The target is an archaeal protein containing a heme NO-binding domain. Its binding site combines hydrophobic side chains from several helices with a loop bearing glycine, proline and phenylalanine, and has positively charged residues along its border.

Target sequence: MKTKGIAFLQYKAQLTHVFGEERWNDFFEMLKTSNPYFTQAILATTQVPVDEFISFIDAMVKEYYNGDEKIIWRFGRQVAKYSLSEKGPFYAFIRSKREPEAFISKILHRIWSMYYDEGRAKNELEGNIMHAYILDLPKYYRYIEYSVMGFIQQAIELIGVLVKETVKVKSSAREIHYKFVLEL

The starting design, a 70-residue minibinder: GEMSEEDQKELQELFTLFFRAAQSPNPEAAELMKKLQELLFKFMFSDDDDDDMDVDDVEDIIDKLLRVVQ

Computed backbone of the complex, before any changes:
């Protein structure tokens, strides 16, 4: 299973913005020493093995956040803020002022295939409950669960819908399932 | 309305080209990024708007971006 190098570069950009470039350079030198995969150039189009991306996130959480994995949910939210901003690839959805149901049911799941080459996403709106699924992963990746669900929560809020509650229903390689209780 | 395999691949290419253009210092990249935003939107709503996409315009934008980000 692979992700795109843009996922790594978005995390790098966030760390550099919050903590400065010097701290990033020190961290990245340490990362390259412990994991030779990162000695190669990673471009936006690079196909990055998910296990290597997870090893980077592990090191990041340890060095910057004292092991607090809840920060990964916040990184997912930041990726959504950028992606739907006027400088991001999905800005036309904010400008289009389309109804939230169309965004939830038609768009969010298609974003998955832009980042990941295995598995699939599914989103369903049932009354005020949005069901978000990640399906058919080769193994369970906790950091993918947190970042993707963080992205989804933030994306919904950016189209003008309040998320009142987030409920984790299931976490497995075959099915990750969340309920987002919406105020429509 | 599921997107075809070919259209999914083109969507992925447009997505990755967007970020390559965002890293380019070339001022033409900024204008092409705005056109890419519109194309991404149209592809992701393709079942609502199947016949409005001009293939020659898409290819022209991709060709310009490949020159700009190279």
């Amino acid at each position: 299973m692979k992700t795109k190098g843009i996922a790594f570069l978005q995390y790098k950009a966030q760390l550099t913005h919050v903590f400065g470039e010097e701290r990033w350079n020190d961290f990245f030198e340490m990362l390259k020493t412990s994991n030779p995969y990162f000695t190669q150039a990673i471009l936006a189009t690079t196909q990055v093995p998910v296990d290597e991306f997870i090893s980077f996130i592990d090191a990041m959480v340890k060095e910057y956040y004292n092991g607090d994995e809840k920060i990964i949910w916040r990184f997912g939210r930041q990726v959504a803020k950028y992606s739907l901003s006027e400088k991001g690839p999905f800005y036309a959805f904010i400008r289009s002022k389309r109804e939230p149901e169309a965004f939830i049911s038609k768009i969010l799941h298609r974003i998955w295939s832009m980042y990941y080459d295995e598995g699939r996403a599914k989103n369903e709106l049932e009354g005020n409950i949005m069901h978000a699924y990640i399906l058919d992963l080769p193994k369970y990746y906790r950091y993918i669960e947190y970042s993707v669900m963080g992205f989804i929560q933030q994306a919904i809020e950016l189209i003008g819908v309040l998320v009142k509650e987030t409920v984790k229903v299931k976490s497995s390689a075959r099915e990750i399932h969340y309920k987002f209780v919406l105020e429509l | 309305g599921e997107m075809s395999e070919e259209d999914q691949k083109e969507l992925q290419e447009l997505f990755t080209l967007f970020f390559r253009a965002a890293q380019s210092p070339n001022p033409e990249a900024a204008e092409l990024m705005k056109k890419l935003q519109e194309l991404l939107f149209k592809f992701m709503f393709s079942d609502d708007d199947d016949d409005d996409m001009d293939v020659d315009d898409v290819e022209d934008i991709i060709d310009k971006l490949l020159r700009v980000v190279q």

Two binder helices share the target loop around P89. The first also reaches target I6 and M114, while the second extends toward target F93, R98 and R110. All structures here are computed, and every verdict on binding comes from a predicted score for the interface, with nothing measured. Each mutant is made from the working design, the best so far, and compared with it. Replacements are always in the binder.

## Mutant 1: positions 11, 19 and 45

The replacements are L to M at position 11, F to N at position 19 and F to Q at position 45. In the first helix, L11 touches target M114, and F19 meets target I6, Y82 and P89. In the second, F45 lies against target F93, R98 and I107.

The calculation strongly disfavors this mutant and finds no reliable placement for it. Exchanging two aromatic rings for polar amides probably sacrifices hydrophobic burial, though no one replacement can be blamed.

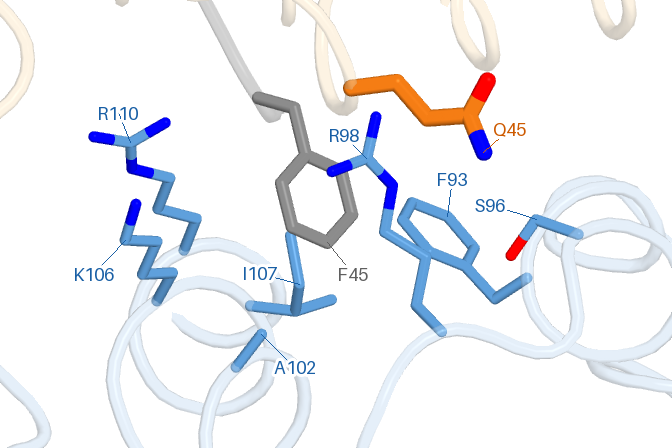
F to Q at position 45, overlaid on the earlier pose near target F93, R98 and I107, with the old side chain gray, the new one orange and target residues blue. Throughout, dashed lines are the polar contacts of just the one model drawn; the discussion ignores those that don't recur across predictions.

## Mutant 2: position 34

This mutant carries K to R at position 34, a second-helix site with no consistent target contact.

The score is essentially level, and lysine stays. Arginine finds no steady partner either, so exchanging one positive charge for another seems to matter little here.

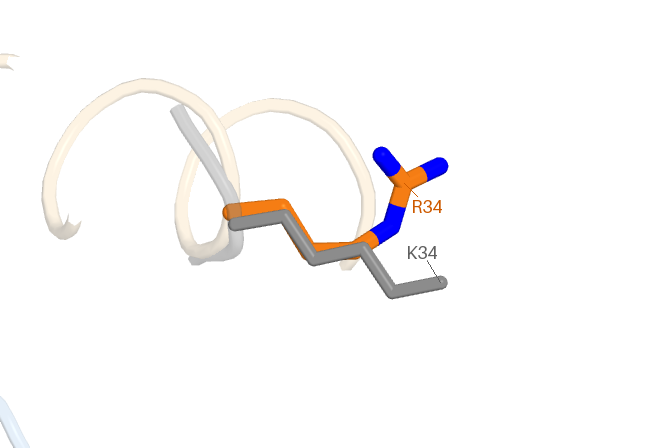
K to R at position 34, with no target residue near enough to draw.

## Mutant 3: position 15

The replacement is F to S at position 15. This first-helix ring sits among target I6, P89, F90, M114 and Y115.

By the score the mutant is far inferior, and its pose is uncertain. Small, polar serine presumably leaves this hydrophobic pocket unfilled.

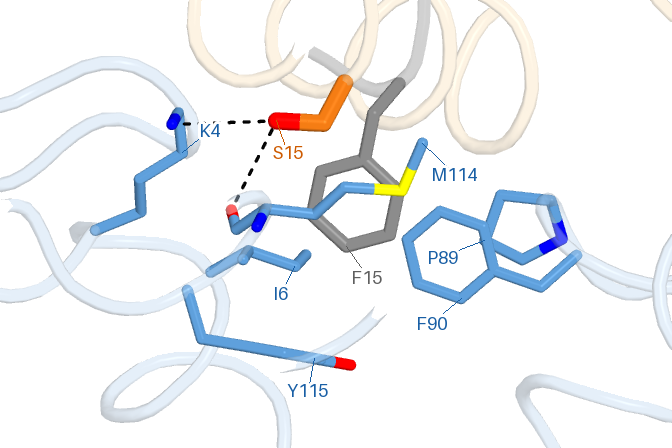
F to S at position 15, among target I6, P89, F90, M114 and Y115.

## Mutant 4: positions 15 and 41

Here F to I at position 15 accompanies F to M at position 41. Binder F15 occupies the pocket just described, while F41, in the second helix, rests on target A92, F93, S96 and R98.

The pair is heavily disfavored by the calculation, with no dependable pose. Both new side chains are hydrophobic, which suggests that shape or size also matters at one or both sites.

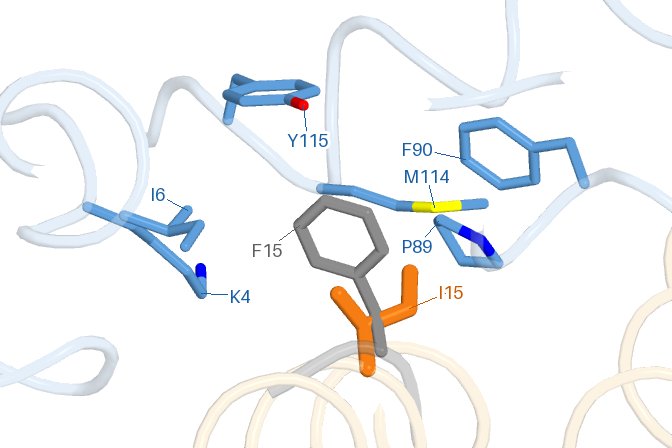
F to I at position 15, overlaid on the earlier pose beside target I6, F90 and M114.

## Mutant 5: positions 37, 38 and 41

The second helix receives Q to Y at position 37, E to D at position 38 and F to V at position 41. Binder Q37 hydrogen-bonds to the backbone of target E86 and G88 and touches target Y91. Binder E38 forms a salt bridge with target R95, and F41 covers the patch around target F93.

This combination is much inferior by the score and cannot be placed reliably. Tyrosine may fail to reproduce the amide's hydrogen bonds, and the shorter aspartate may fall short of the arginine, but the effects are not separable.

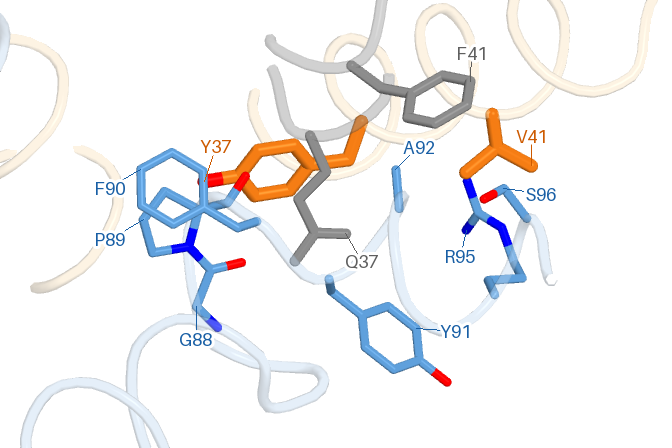
Q to Y at position 37 and F to V at position 41, overlaid on the earlier pose near target G88, Y91, A92 and R95.

## Mutant 6: positions 12 and 47

The replacements are Q to T at position 12 and D to W at position 47. In the first helix, Q12 hydrogen-bonds to the backbone of target S113. In the loop after the second helix, D47 pairs with target K106.

The calculation disfavors the mutant by a wide margin, leaving its contacts unresolved. Threonine's shorter reach, or the exchange of a negative charge for a bulky ring, could be responsible.

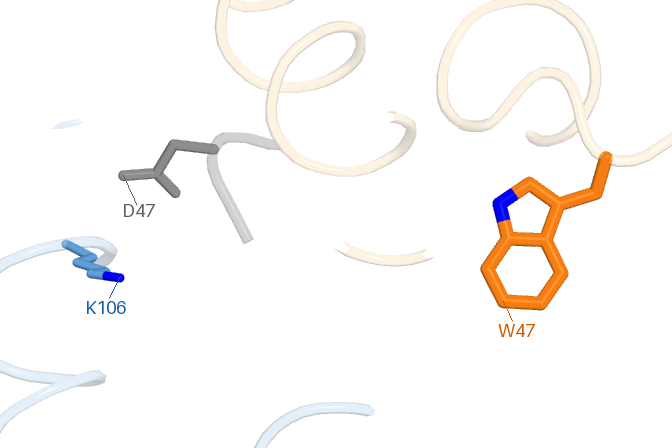
D to W at position 47, overlaid on the earlier pose next to target K106.

## Mutant 7: position 15

Now F to I at position 15 appears alone, removing the ring that lies against target F90, M114 and their neighbors.

It is inferior by the score, so the starting sequence remains the working design. No trustworthy pose emerges, but branched isoleucine probably fills the pocket less well than a flat ring. The drop is smaller than in mutant 4, suggesting that methionine at position 41 adds a cost there.

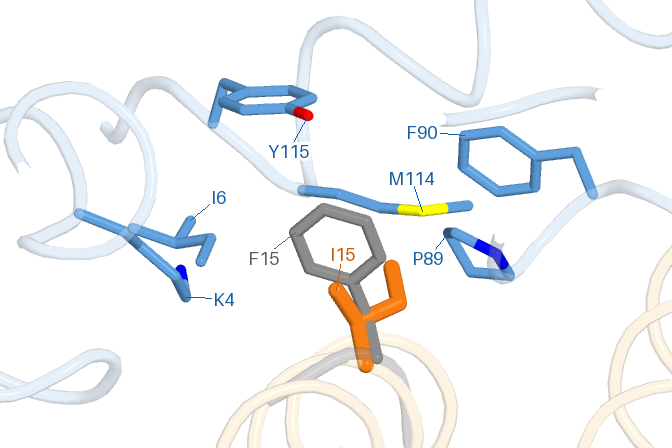
F to I at position 15, overlaid on the earlier pose among target P89, F90, M114 and Y115.

## Mutant 8: position 40

The replacement is L to I at position 40, where the second-helix leucine touches target P89.

The calculation favors this mutant, and it becomes the working design. Isoleucine keeps that contact and adds target F90. Elsewhere, binder Q12 gains target M114 and binder F19 gains target A44, while binder M44 loses target M114. Since the two residues are isomers, moving the branch point likely gives a closer fit against the loop.

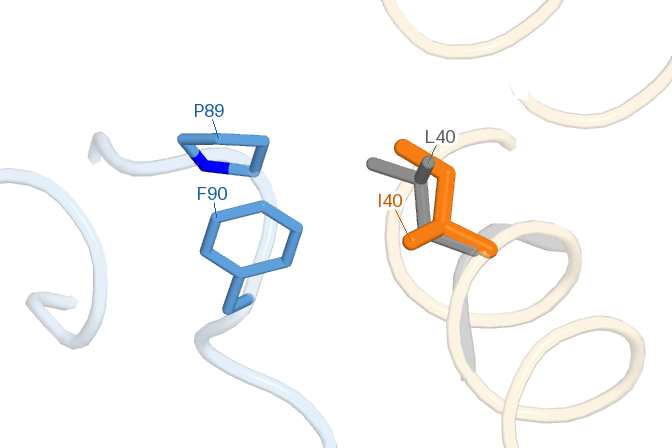
L to I at position 40, against target P89 and F90.

## Mutant 9: position 18

This mutant has F to H at position 18. The first-helix phenylalanine lies along target K87, G88 and P89.

The result is inferior by the score and is set aside. Histidine still touches target G88 and P89 and hydrogen-bonds to the G88 backbone. Nearby packing shifts: binder F19 trades target Y82 for L9, and binder Q12 loses target K4 and M114, while binder F15 and M33 gain contacts. The new hydrogen bond may not repay the cost of burying a more polar ring.

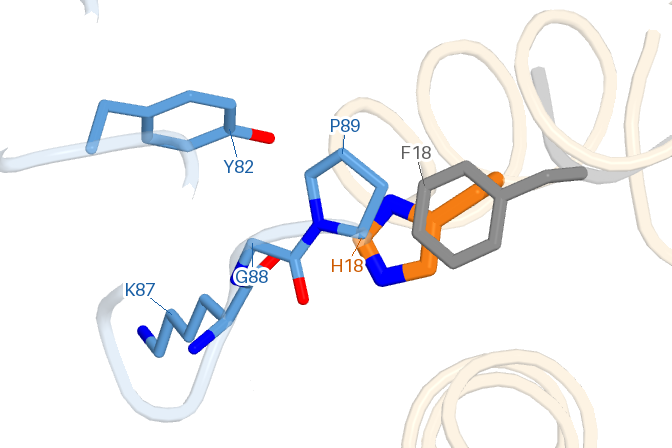
F to H at position 18, beside target Y82, K87, G88 and P89.

## Mutant 10: positions 15, 37 and 41

The replacements are F to Y at position 15, Q to M at position 37 and F to H at position 41. The old residues respectively fill the pocket by target F90, bond to the backbone of target E86 and G88, and cover target A92 and F93.

This set is strongly disfavored by the calculation, and its placement is unclear. Methionine cannot supply glutamine's hydrogen bonds, and tyrosine brings a hydroxyl to a largely nonpolar pocket. Either could contribute, as could the histidine.

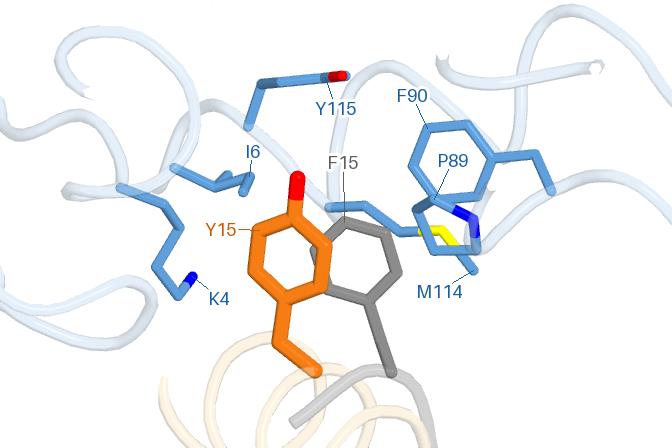
F to Y at position 15, among target I6, P89, F90, M114 and Y115.

## Mutant 11: positions 18, 19 and 45

Here F to H at position 18 joins F to Y at position 19 and F to E at position 45. Binder F18 lines target K87 through P89, F19 touches target I6, A44, Y82 and P89, and F45 meets target F93, R98, A102 and I107.

The mutant is superior by the score, and all three replacements enter the working design. Binder H18 hydrogen-bonds to the backbone of target K87 and G88, and Y19 lies against target I6, L9 and A44. Binder E45 stays against target F93 and forms a salt bridge with target R98, a plausible benefit at this basic edge. Because H18 alone is disfavored, the gain probably depends on one or both of its companions.

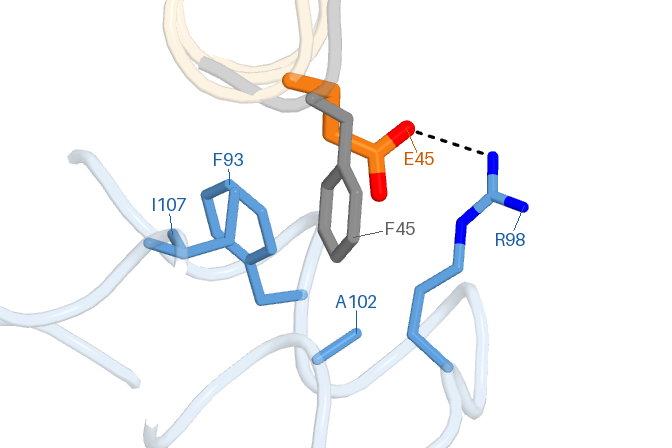
F to E at position 45, near target F93, R98, A102 and I107.

## Mutant 12: position 16

The replacement is T to V at position 16, where the first helix touches target A44 and T45.

The calculation shows no real preference, so threonine remains. Valine contacts target K4 and T45. The two side chains are similar in shape, and the hydroxyl appears dispensable.

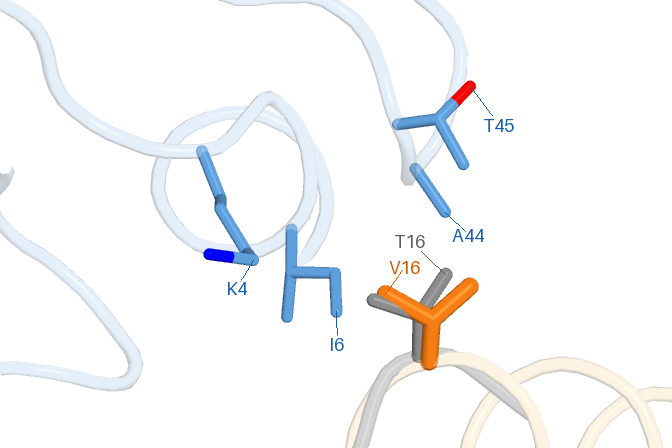
T to V at position 16, near target K4, I6, A44 and T45.

## Mutant 13: positions 40 and 43

This mutant combines I to V at position 40 with F to T at position 43. Binder I40 rests on target P89 and F90, while F43, on the same helix, only grazes target R110.

By the score it is far inferior, and no reliable pose is found. Valine may be too short to cover the loop, or losing F43 may disturb the binder's own packing.

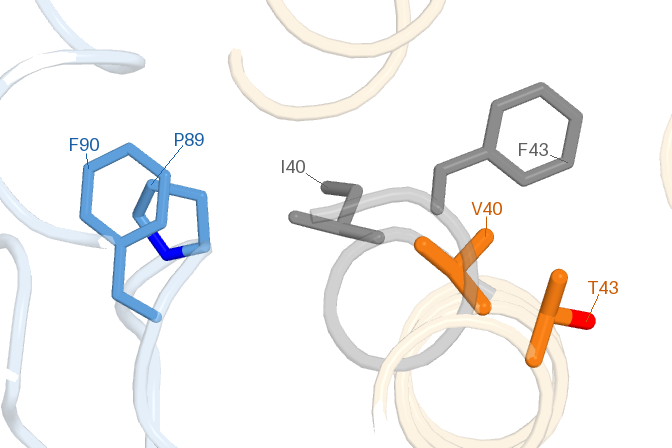
I to V at position 40 and F to T at position 43, overlaid on the earlier pose by target P89 and F90.

## Mutant 14: positions 41 and 65

The replacements are F to A at position 41 and L to S at position 65. Binder F41 spans target A92, F93, S96 and R98, whereas L65, in the third helix, has no lasting target contact.

The pair is favored by the calculation and joins the working design. Alanine touches only target F93, and serine stays out of the interface, so the contacts do not explain the gain. Alanine's strong helix preference might help, but neither replacement is tested alone. The ring at position 41 is evidently unnecessary in this setting, although several disfavored mutants also lack it.

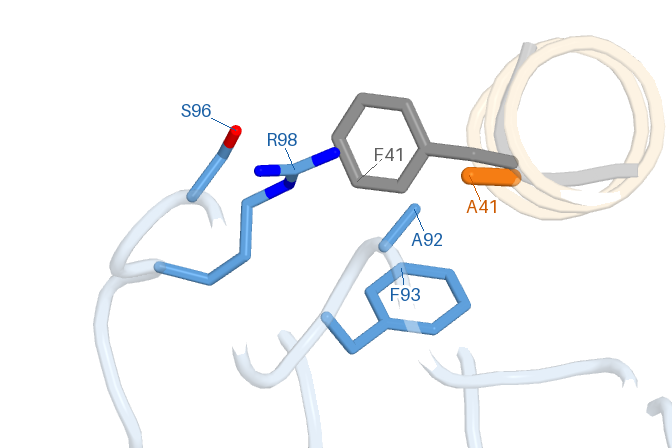
F to A at position 41, facing target A92, F93, S96 and R98.

## Mutant 15: positions 16 and 23

Here T to V at position 16 comes with Q to R at position 23, both in the first helix. Binder T16 touches target A44 and T45, and Q23 just brushes target Y82.

The mutant is about equal by the score, and neither replacement is kept. Valine again meets target K4 and T45, while arginine has no regular partner. Binder F15 loses target F90 and binder M44 loses target M114, apparently at little net cost.

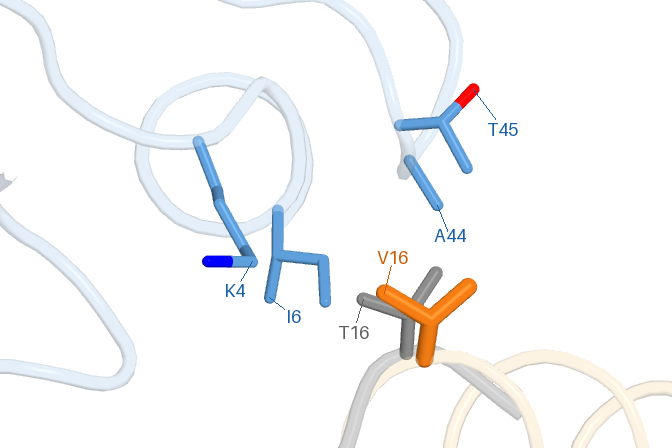
T to V at position 16, beside target K4, I6, A44 and T45.

## Mutant 16: position 34

The replacement K to R at position 34 returns, with the lysine still lacking a steady target partner.

It is neither favored nor disfavored by the calculation, and the working design stands. Arginine makes only a glancing contact with target R95, probably too marginal to matter.

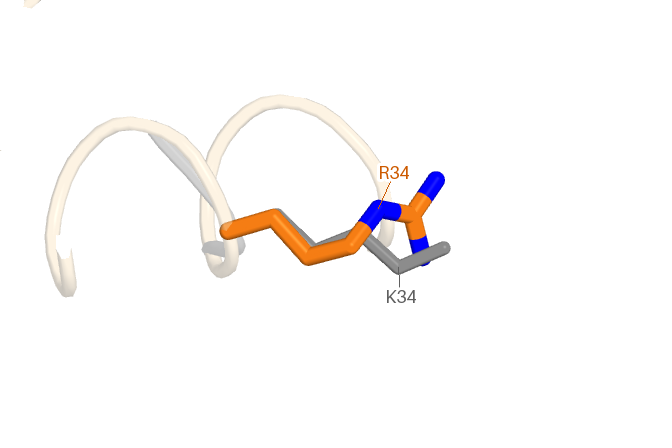
K to R at position 34, with no target residue within drawing range.

## The resulting design

The best design overall is mutant 14: GEMSEEDQKELQELFTLHYRAAQSPNPEAAELMKKLQELIAKFMESDDDDDDMDVDDVEDIIDKSLRVVQ

It carries H18, Y19, I40, A41, E45 and S65. It is far superior to the start by the score, and its interface is predicted with confidence.

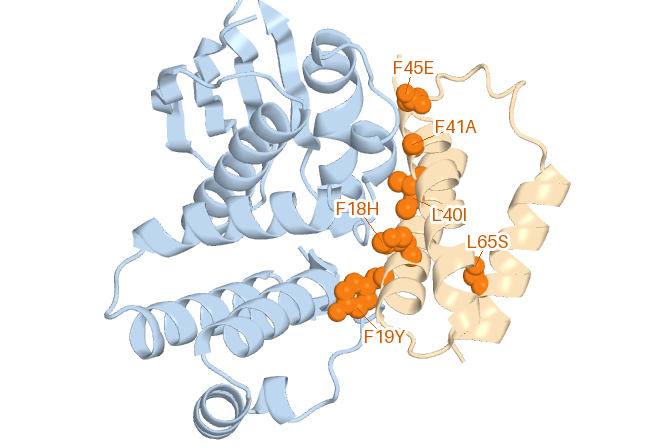
The whole final complex, with the target pale blue, the binder pale orange and side chains that differ from the start as orange spheres.

The predictions favor a closely fitted hydrophobic center. Binder position 15 prefers phenylalanine to serine or isoleucine in the pocket formed by target I6, P89, F90, M114 and Y115. Position 40 prefers isoleucine to leucine against target P89 and F90. Binder L11 and M44 extend this modelled packing, although neither is tested alone.

Around that center, the favored design offers hydrogen bonds to the target backbone through Q12, H18 and Q37, with H18 favored only alongside Y19 and E45. Acidic binder residues E38, E45 and D47 meet target R95, R98 and R110, respectively. Alanine can suffice at position 41, at least together with S65, and positions 16 and 34 tolerate conservative replacements.

The predictions argue most directly against giving up the ring at position 15. With less certainty, since the evidence comes from combined replacements, they also favor keeping aromatic residues at positions 19 and 43, avoiding a shorter side chain at position 40, and preserving the amides and acids that meet the target's backbone and basic border.